Engineering an antibody Fv against an Actinoplanes PH domain-containing protein

The target is a PH domain-containing protein from Actinoplanes, and the sequence used here may represent just one of its domains.

Target sequence: MSIDRTSPSTPRCGWAVYYADRRIVVTSWYVETRAGRYPIADLDGVLRHLDFRHQGRGPRWMEIRAVYRGVDVLLFGTRDKADFERVRRALIRAVEINSSPLP

Starting Fv: VH: QVQLVQSGAEVKKPGASVKVSCKASGYTDDYYFMSWVRQAPGQGIEWMGWILPQYGRINYAQKVQGRVTMTTDRSTSTAYMDLRSLRSDDTAVYYCAREPLWLPHHPEGETETYVWGQGTTVTVSS VL: DVVMTQSPLSLPVTLGQPASISCRSSQSLEDAEGVDDVNWFQQRPGQSPRRLIYKASNRSSGVPDRFSGSGSGTDFTLKISRVEAEDVGFYYCMQLMLSPDTFGGGTKVEIK

Predicted starting complex, target first:
């Protein structure tokens, strides 16, 4: 299968890095995960936050998902709440800077 | 292949500072973590933090937060770890370690890229 | 912080016999793709550490095949199928999934 790589949308803001570690890099222009690089400008809709619980005290799983060019993609997942919130805040900041927020 | 050469041993008094250097050679990749760890005499390995220079990100261990500064100089391929307000329990061998940022648009191979420096002994005594 | 608990702390082994070192994390280390980012390091006397295993089960280049890693979630194991004299030293597990990076307390392997 050949990949038709279209050019990413032009960034709407200056370069900034909001979070980076071994699993995820969140910048004002893109999010990069082990699955791919997702330009912020190409993400449709609102970030969706999913919190999965197992019978009260079982293992916890939390995800952040988005729609990338019509496809639902997993941006980040973790079992650690503090870890999740750090990445979530960075992703929200990236999406916010690429929108037209009120003054 | 990347090699890491650290600065020489240091003897310091409590309250002083030490700056350990870690020079990379043979390396051409711009996307990497430089980690710093230490090993007190007869003890295990304690993580001190990492720097991801290409993204301007730094993460310090809470135990040394406020006393440590990690920097890089890309023109000399050298990383630095500056530890201030030294105490006797900072006596250790300090190591730098280099790990590539393993994401789809960065390094390809990973098996030979986790490299340690030779270590720098820092002794803090009165 | 994720606590990595190694056992045993000391492991005397007869040359040519197997050795097994356990490492348990205080929380699951599996990432979104089901990968456990756990390293095993060997530190021979007087030397800096070197990596033996990455991502729980992958042998680093140049590491003899008598070394193997296994486990997932919270329980991880390093095995040496037949201990050689050069395997004397300390062994450490390390998790890279959650900040801060944390190491196990170490296991001293020695010939009895």
């Amino acid at each position: 299968m050949s990949i038709d790589r279209t050019s990413p949308s032009t960034p709407r803001c200056g370069w900034a890095v909001y979070y980076a570690d071994r699993r995820i890099v969140v910048t004002s222009w893109y999010v990069e995960t082990r699955a791919g690089r997702y330009p912020i400008a190409d993400l449709d809709g609102v970030l969706r936050h999913l919190d999965f619980r197992h019978q009260g005290r079982g293992p916890r799983w939390m995800e952040i998902r988005a729609v990338y060019r019509g496809v639902d993609v997993l941006l980040f997942g973790t079992r650690d709440k503090a870890d999740f919130e750090r990445v979530r805040r960075a992703l929200i900041r990236a999406v916010e800077i690429n929108s037209s927020p009120l003054p | 292949q990347v090699q890491l050469v650290q600065s020489g041993a240091e003897v310091k008094k409590p309250g002083a500072s030490v700056k350990v250097s870690c020079k990379a050679s043979g390396y051409t990749d711009d996307y990497y973590f430089m980690s710093w760890v230490r090993q007190a005499p007869g003890q295990g390995i304690e993580w001190m933090g990492w720097i991801l220079p290409q993204y301007g990100r730094i993460n310090y261990a809470q135990k040394v937060q406020g006393r440590v500064t990690m920097t890089t100089d890309r023109s000399t391929s050298t990383a630095y770890m500056d530890l201030r307000s030294l105490r006797s329990d900072d006596t250790a061998v300090y190591y730098c370690a280099r790990e590539p940022l393993w994401l789809p648009h960065h390094p390809e191979g990973e098996t030979e890229t986790y490299v340690w420096g030779q270590g720098t002994t820092v002794t803090v005594s009165s | 912080d994720v606590v990595m608990t190694q056992s045993p702390l000391s492991l005397p082994v007869t040359l040519g016999q197997p050795a097994s070192i356990s490492c348990r994390s205080s929380q699951s280390l599996e990432d979104a793709e089901g990968v456990d980012d756990v390293n095993w390091f060997q530190q021979r006397p007087g030397q800096s550490p070197r990596r033996l295993i990455y991502k729980a089960s992958n042998r680093s280049s140049g590491v003899p095949d008598r070394f193997s890693g296994s486990g997932s979630g919270t329980d991880f194991t390093l095995k040496i199928s037949r201990v050689e004299a050069e395997d004397v030293g300390f062994y450490y597990c390390m998790q890279l999934m959650l900040s801060p990076d944390t190491f196990g307390g170490g296991t001293k392997v020695e010939i009895k």

The site consists mostly of strands and loops. Trp15, Val17, Val25 and Tyr30 offer nonpolar and aromatic surface, the loops present Arg22, Arg23, Arg34 and Arg79, and Asp21 and Glu32 add negative charge. Antibody residues are marked VH or VL and numbered sequentially along each chain; unmarked residues belong to the target. All structures and changes in binding come from computation, not experiment. Each round mutates the current lead, initially the starting Fv, and is compared with it.

Round 1. The mutation VL p.Glu33Tyr is predicted to boost binding. The original glutamate in CDR-L1 only grazes Arg34. Tyrosine lies against Arg34, Ala35 and Leu74 and hydrogen-bonds to Thr33, while VL Met97 gains contact with Arg23. The likely explanation is that the ring covers nonpolar surface that glutamate leaves unused, with the hydroxyl still able to find a polar partner. This variant becomes the current lead.

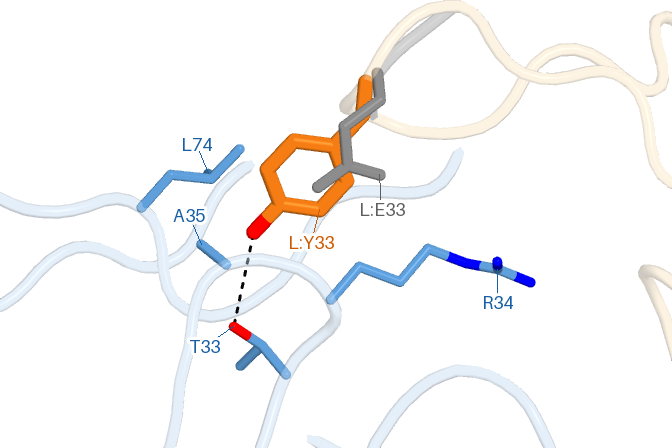
VL p.Glu33Tyr beside Thr33, Arg34, Ala35 and Leu74, with the old side chain in gray, the new one in orange and target residues in blue. Throughout, dashed lines are the polar contacts of just the one model drawn; only those that persist from model to model count as bonds in the text.

Round 2. Together, VH p.Trp102Phe, p.Pro107Tyr and p.Glu108Gly leave predicted affinity essentially unchanged. In CDR-H3, the smaller phenylalanine gives up tryptophan's marginal contact with Arg34, and VH positions 107 and 108 have no lasting partner before or after. VH Leu101 settles against Arg22, but VH Arg57 leaves Ala20 and VH Pro104 leaves Thr33. These small exchanges may cancel, and the mutations are not kept.

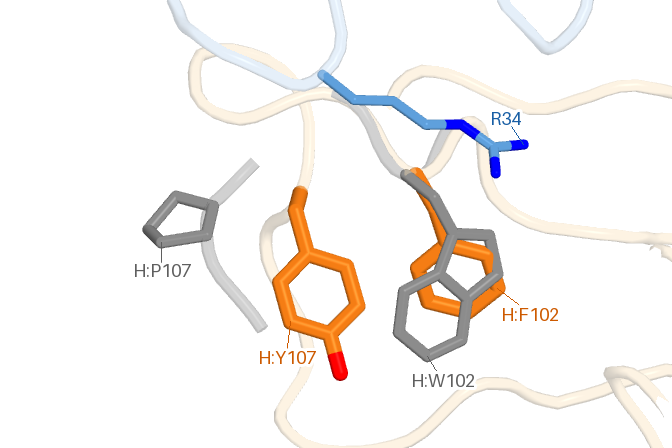
VH p.Trp102Phe and p.Pro107Tyr, shown with Arg34.

Round 3. VH p.Thr113Ile is predicted to be harmless but brings no gain. Neither side chain makes sustained contact with the target from this CDR-H3 position, so the extra hydrophobicity presumably has nothing to act on. The current lead stands.

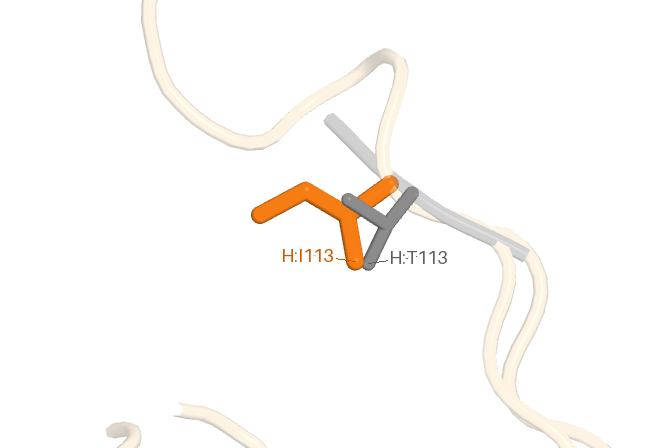
VH p.Thr113Ile, with no target residue near enough to draw.

Round 4. With VH p.Pro107Tyr, VL p.Leu96Ile and VL p.Met97Leu, predicted affinity rises. VH Tyr107 stays clear of the target, as proline does. In CDR-L3, VL Ile96 rests on Arg22 like the leucine it replaces, and VL Leu97 makes a backbone hydrogen bond to Arg23 where methionine makes a packing contact. VH Leu103 also reaches Arg23, and VL Lys55 no longer sits near the similarly charged Arg34. A better fit around these arginines is plausible, but no single mutation can be credited. All three pass into the current lead.

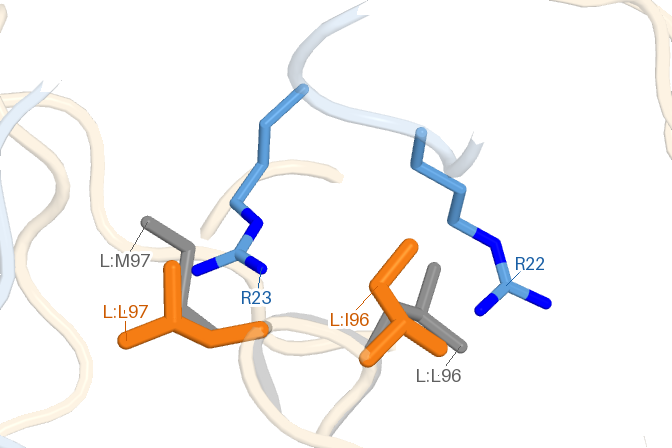
VL p.Leu96Ile and p.Met97Leu beside Arg22 and Arg23.

Round 5. VH p.Tyr55Met is predicted to diminish binding sharply. This CDR-H2 tyrosine nestles among Trp15, Val17, Val25 and Tyr30 and hydrogen-bonds to Tyr30. Methionine instead touches Tyr18 and Tyr19, and the Fv shifts on the target. VH Phe33 and VH Trp50 lose Asp21, and VH Arg57 trades Val17 for a hydrogen bond to Tyr19. New contacts from VH Tyr31 and VH Leu52 do not make up the loss. The broad ring and its hydroxyl appear to anchor the pose in a way that a flexible nonpolar chain cannot, so tyrosine stays.

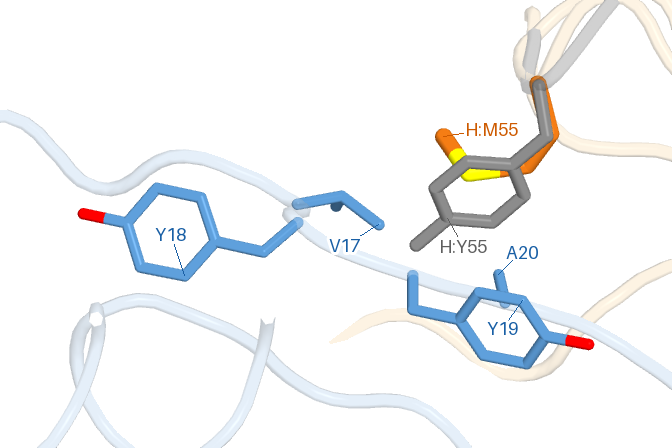
VH p.Tyr55Met near Val17, Tyr18, Tyr19 and Ala20, with the old binder superimposed on the new pose.

Round 6. Predicted affinity holds level with VL p.Glu30Leu. Glutamate and leucine both hydrogen-bond to Arg79 through the backbone, which probably explains why the side chain's charge matters so little. The current lead keeps its glutamate.

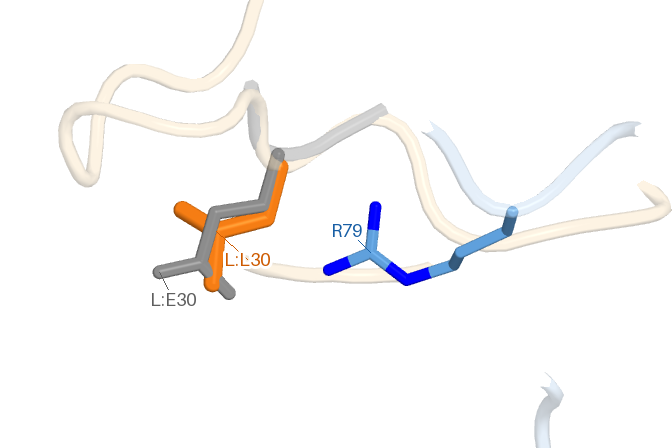
VL p.Glu30Leu beside Arg79.

Round 7. The variant carrying VH p.Tyr55Leu, p.Leu101Trp and p.Pro104Gln is expected to be a much weaker binder. VH Leu55 retains Val17 and Val25 but loses Trp15 and Tyr30, hydrogen bond included. VH Trp101 presses on Val25, which leucine merely brushes. VH Gln104 keeps proline's contact with Ile3 and hydrogen-bonds to Glu32, but releases Arg34, while VH Trp102 picks up Arg5. Round 5 makes the missing tyrosine the chief suspect, although the other mutations may contribute. None is retained.

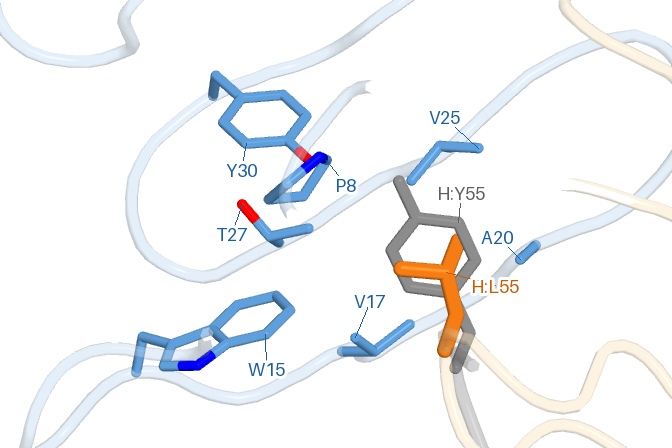
VH p.Tyr55Leu among target residues including Trp15, Val17, Val25 and Tyr30.

Round 8. On its own, VH p.Pro104Glu is predicted to be harmful. Proline sits against Ile3 and Arg34; glutamate loses both and brings a negative charge close to Glu32. Repulsion may add to the cost, but the feature shared with the glutamine of round 7 is the loss of Arg34 contact and of a ring that may hold CDR-H3 in shape. Proline remains.

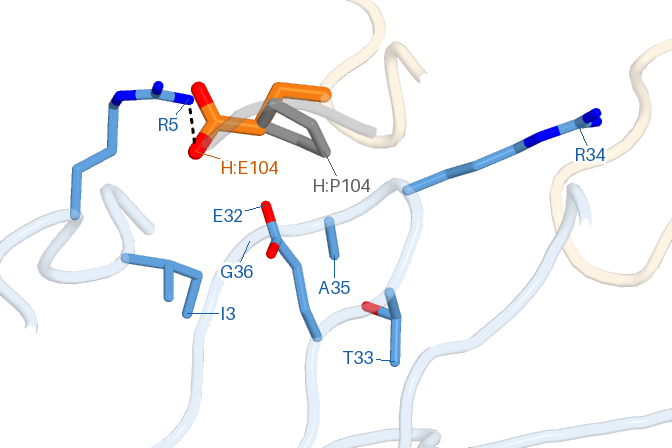
VH p.Pro104Glu with nearby target residues, including Ile3, Glu32 and Arg34.

Round 9. Predicted affinity falls steeply with VH p.Tyr55Leu, VL p.Leu98His and VL p.Asp101Gln. No reliable pose emerges, so the new contacts cannot be described. The mutations remove the tyrosine at Tyr30, a leucine lying against Asp80 and Asp83, and an aspartate that forms a salt bridge with Arg22. The result agrees with the other replacements of VH Tyr55 but cannot establish the cost of either VL mutation. The variant is set aside.

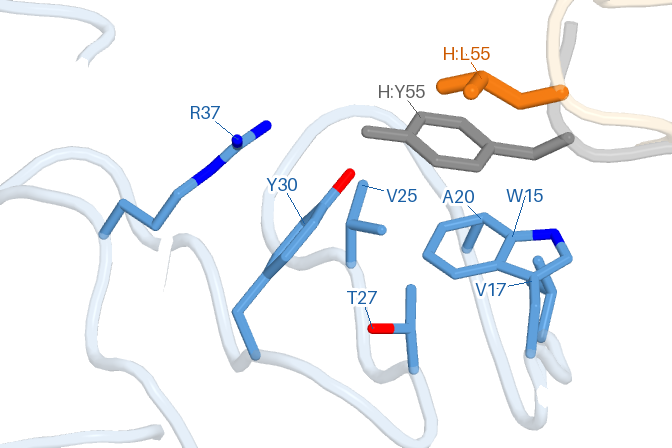
VH p.Tyr55Leu near Trp15, Val17, Val25 and Tyr30, with the variant superimposed on the earlier design's pose.

Round 10. The combination of VH p.Arg57Val, p.His105Asp and p.Glu108Ile is predicted to be tolerated, without benefit. VH Val57 keeps Ala20 but loses Val17. Where histidine only skims Glu32 and Arg37, VH Asp105 forms a salt bridge with Arg37 and a backbone hydrogen bond to Glu32, at the price of approaching the latter's negative charge. VH position 108 remains out of contact, and VH Leu103 loses Arg23. Gains and losses seem to balance, and the current lead is unchanged.

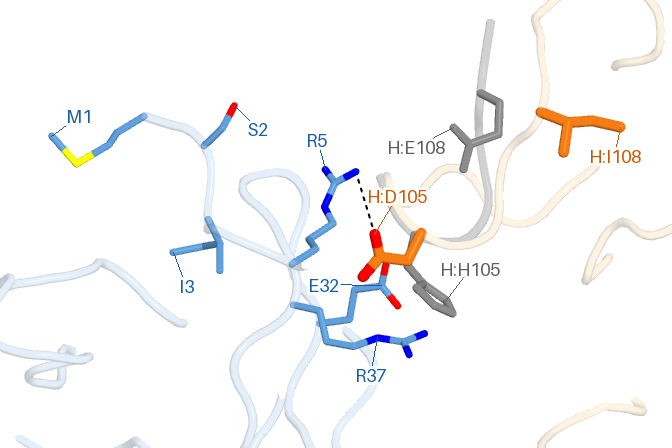
VH p.His105Asp and p.Glu108Ile, shown with target residues including Glu32 and Arg37.

Round 11. VL p.Ser28Asp makes little difference to predicted binding. Aspartate preserves serine's contact with Arg79 and adds a salt bridge. The contacts alone do not explain why this earns nothing; perhaps pairing the charges only repays the cost of displacing their water. Serine is kept.

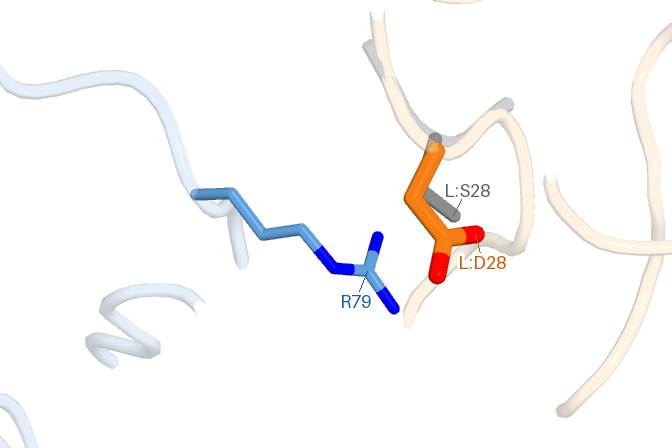
VL p.Ser28Asp beside Arg79.

Round 12. With VL p.Val35Phe, the Fv is expected to bind about as well as before. Valine makes only glancing contact with Arg34, and phenylalanine finds no stable partner. Unlike the ring introduced at VL position 33, this one apparently has no target surface to cover, and it is not carried forward.

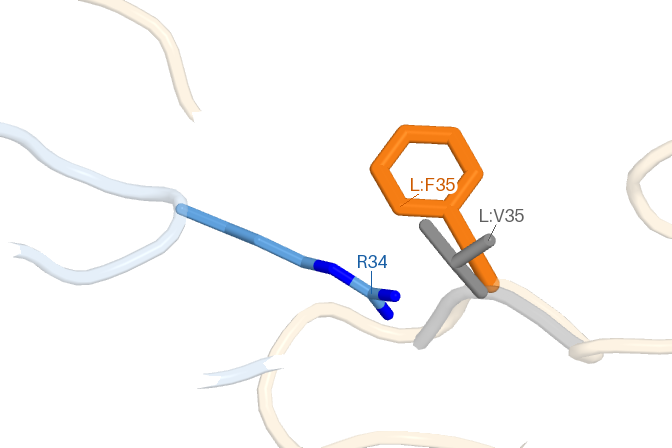
VL p.Val35Phe, shown with Arg34.

Round 13. Combining VH p.Pro104Leu, VL p.Ser28Asp and VL p.Asp101Tyr is predicted to be damaging. VH Leu104 contacts Ala35 and Gly36 in place of Ile3 and Arg34. VL Tyr101 touches Arg22 but cannot replace aspartate's salt bridge, and VL Leu98 loses Asp80 and Asp83. VL Asp28 again pairs with Arg79. Since that mutation is neutral alone, the cost probably comes from losing the proline, the VL position 101 charge, or both. The current lead stays.

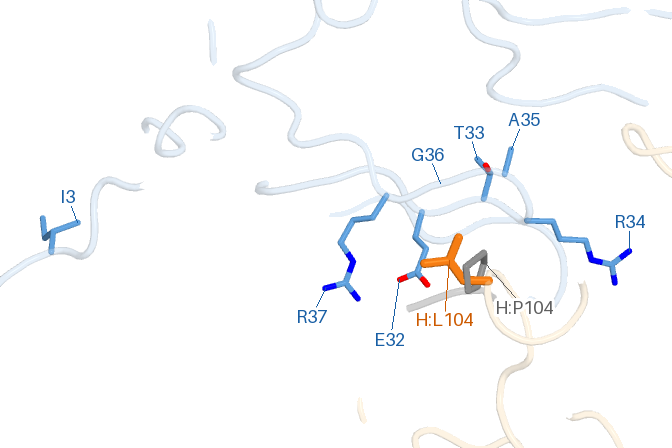
VH p.Pro104Leu with nearby target residues, including Ile3, Arg34, Ala35 and Gly36.

Round 14. VH p.Ser35Asp is predicted to be neutral. Serine in CDR-H1 scarcely reaches Arg22, whereas aspartate forms a salt bridge with it, and VH Glu99 stops packing against that arginine. Arg22 already has acidic partners in VH Glu99 and VL Asp101, so another may be redundant. The mutation is not adopted.

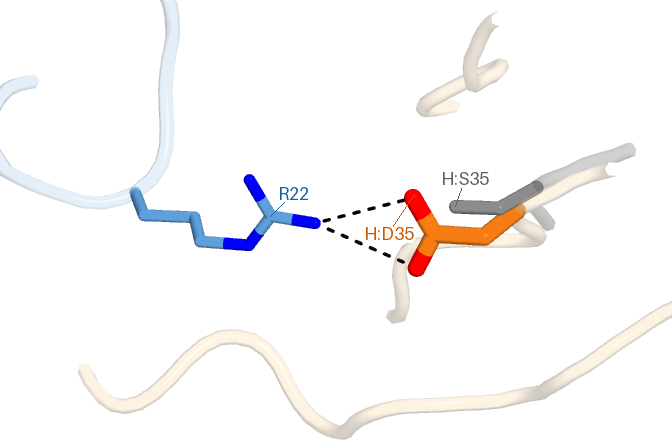
VH p.Ser35Asp beside Arg22.

The best design overall is the lead from round 4, carrying VH p.Pro107Tyr and VL p.Glu33Tyr, p.Leu96Ile and p.Met97Leu. It is expected to be a much stronger binder than the starting Fv, although its modelled interface is only moderately certain.

Final Fv: VH: QVQLVQSGAEVKKPGASVKVSCKASGYTDDYYFMSWVRQAPGQGIEWMGWILPQYGRINYAQKVQGRVTMTTDRSTSTAYMDLRSLRSDDTAVYYCAREPLWLPHHYEGETETYVWGQGTTVTVSS VL: DVVMTQSPLSLPVTLGQPASISCRSSQSLEDAYGVDDVNWFQQRPGQSPRRLIYKASNRSSGVPDRFSGSGSGTDFTLKISRVEAEDVGFYYCMQILLSPDTFGGGTKVEIK

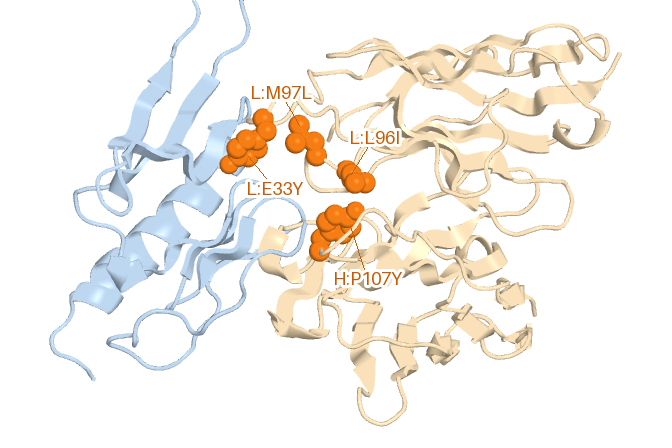
The final complex, with the target in pale blue, the Fv in pale orange and side chains that differ from the start as orange spheres.

For this target, the predictions favor tyrosines that both cover nonpolar surface and make a hydrogen bond: VH Tyr55 at Trp15, Val17, Val25 and Tyr30, and VL Tyr33 at Thr33, Arg34, Ala35 and Leu74. They also favor proline at VH 104, beside Ile3 and Arg34. Branched nonpolar residues suit VL 96 and 97, at Arg22 and Arg23, though they are tested only within a combination. The modelled interface further relies on VH Phe33 and VH Trp50 at Asp21, on VH Leu103 along the stretches around Val25 and Thr33, and on acidic side chains: VH Glu99 and VL Asp101 for Arg22, and VL Asp31 and VL Asp37 for Arg34. Extra salt bridges to Arg22 or Arg79, and added bulk away from the target, offer no predicted gain. The changes to avoid are an aliphatic side chain at VH 55, replacement of VH Pro104 and, less certainly, loss of the charge at VL 101.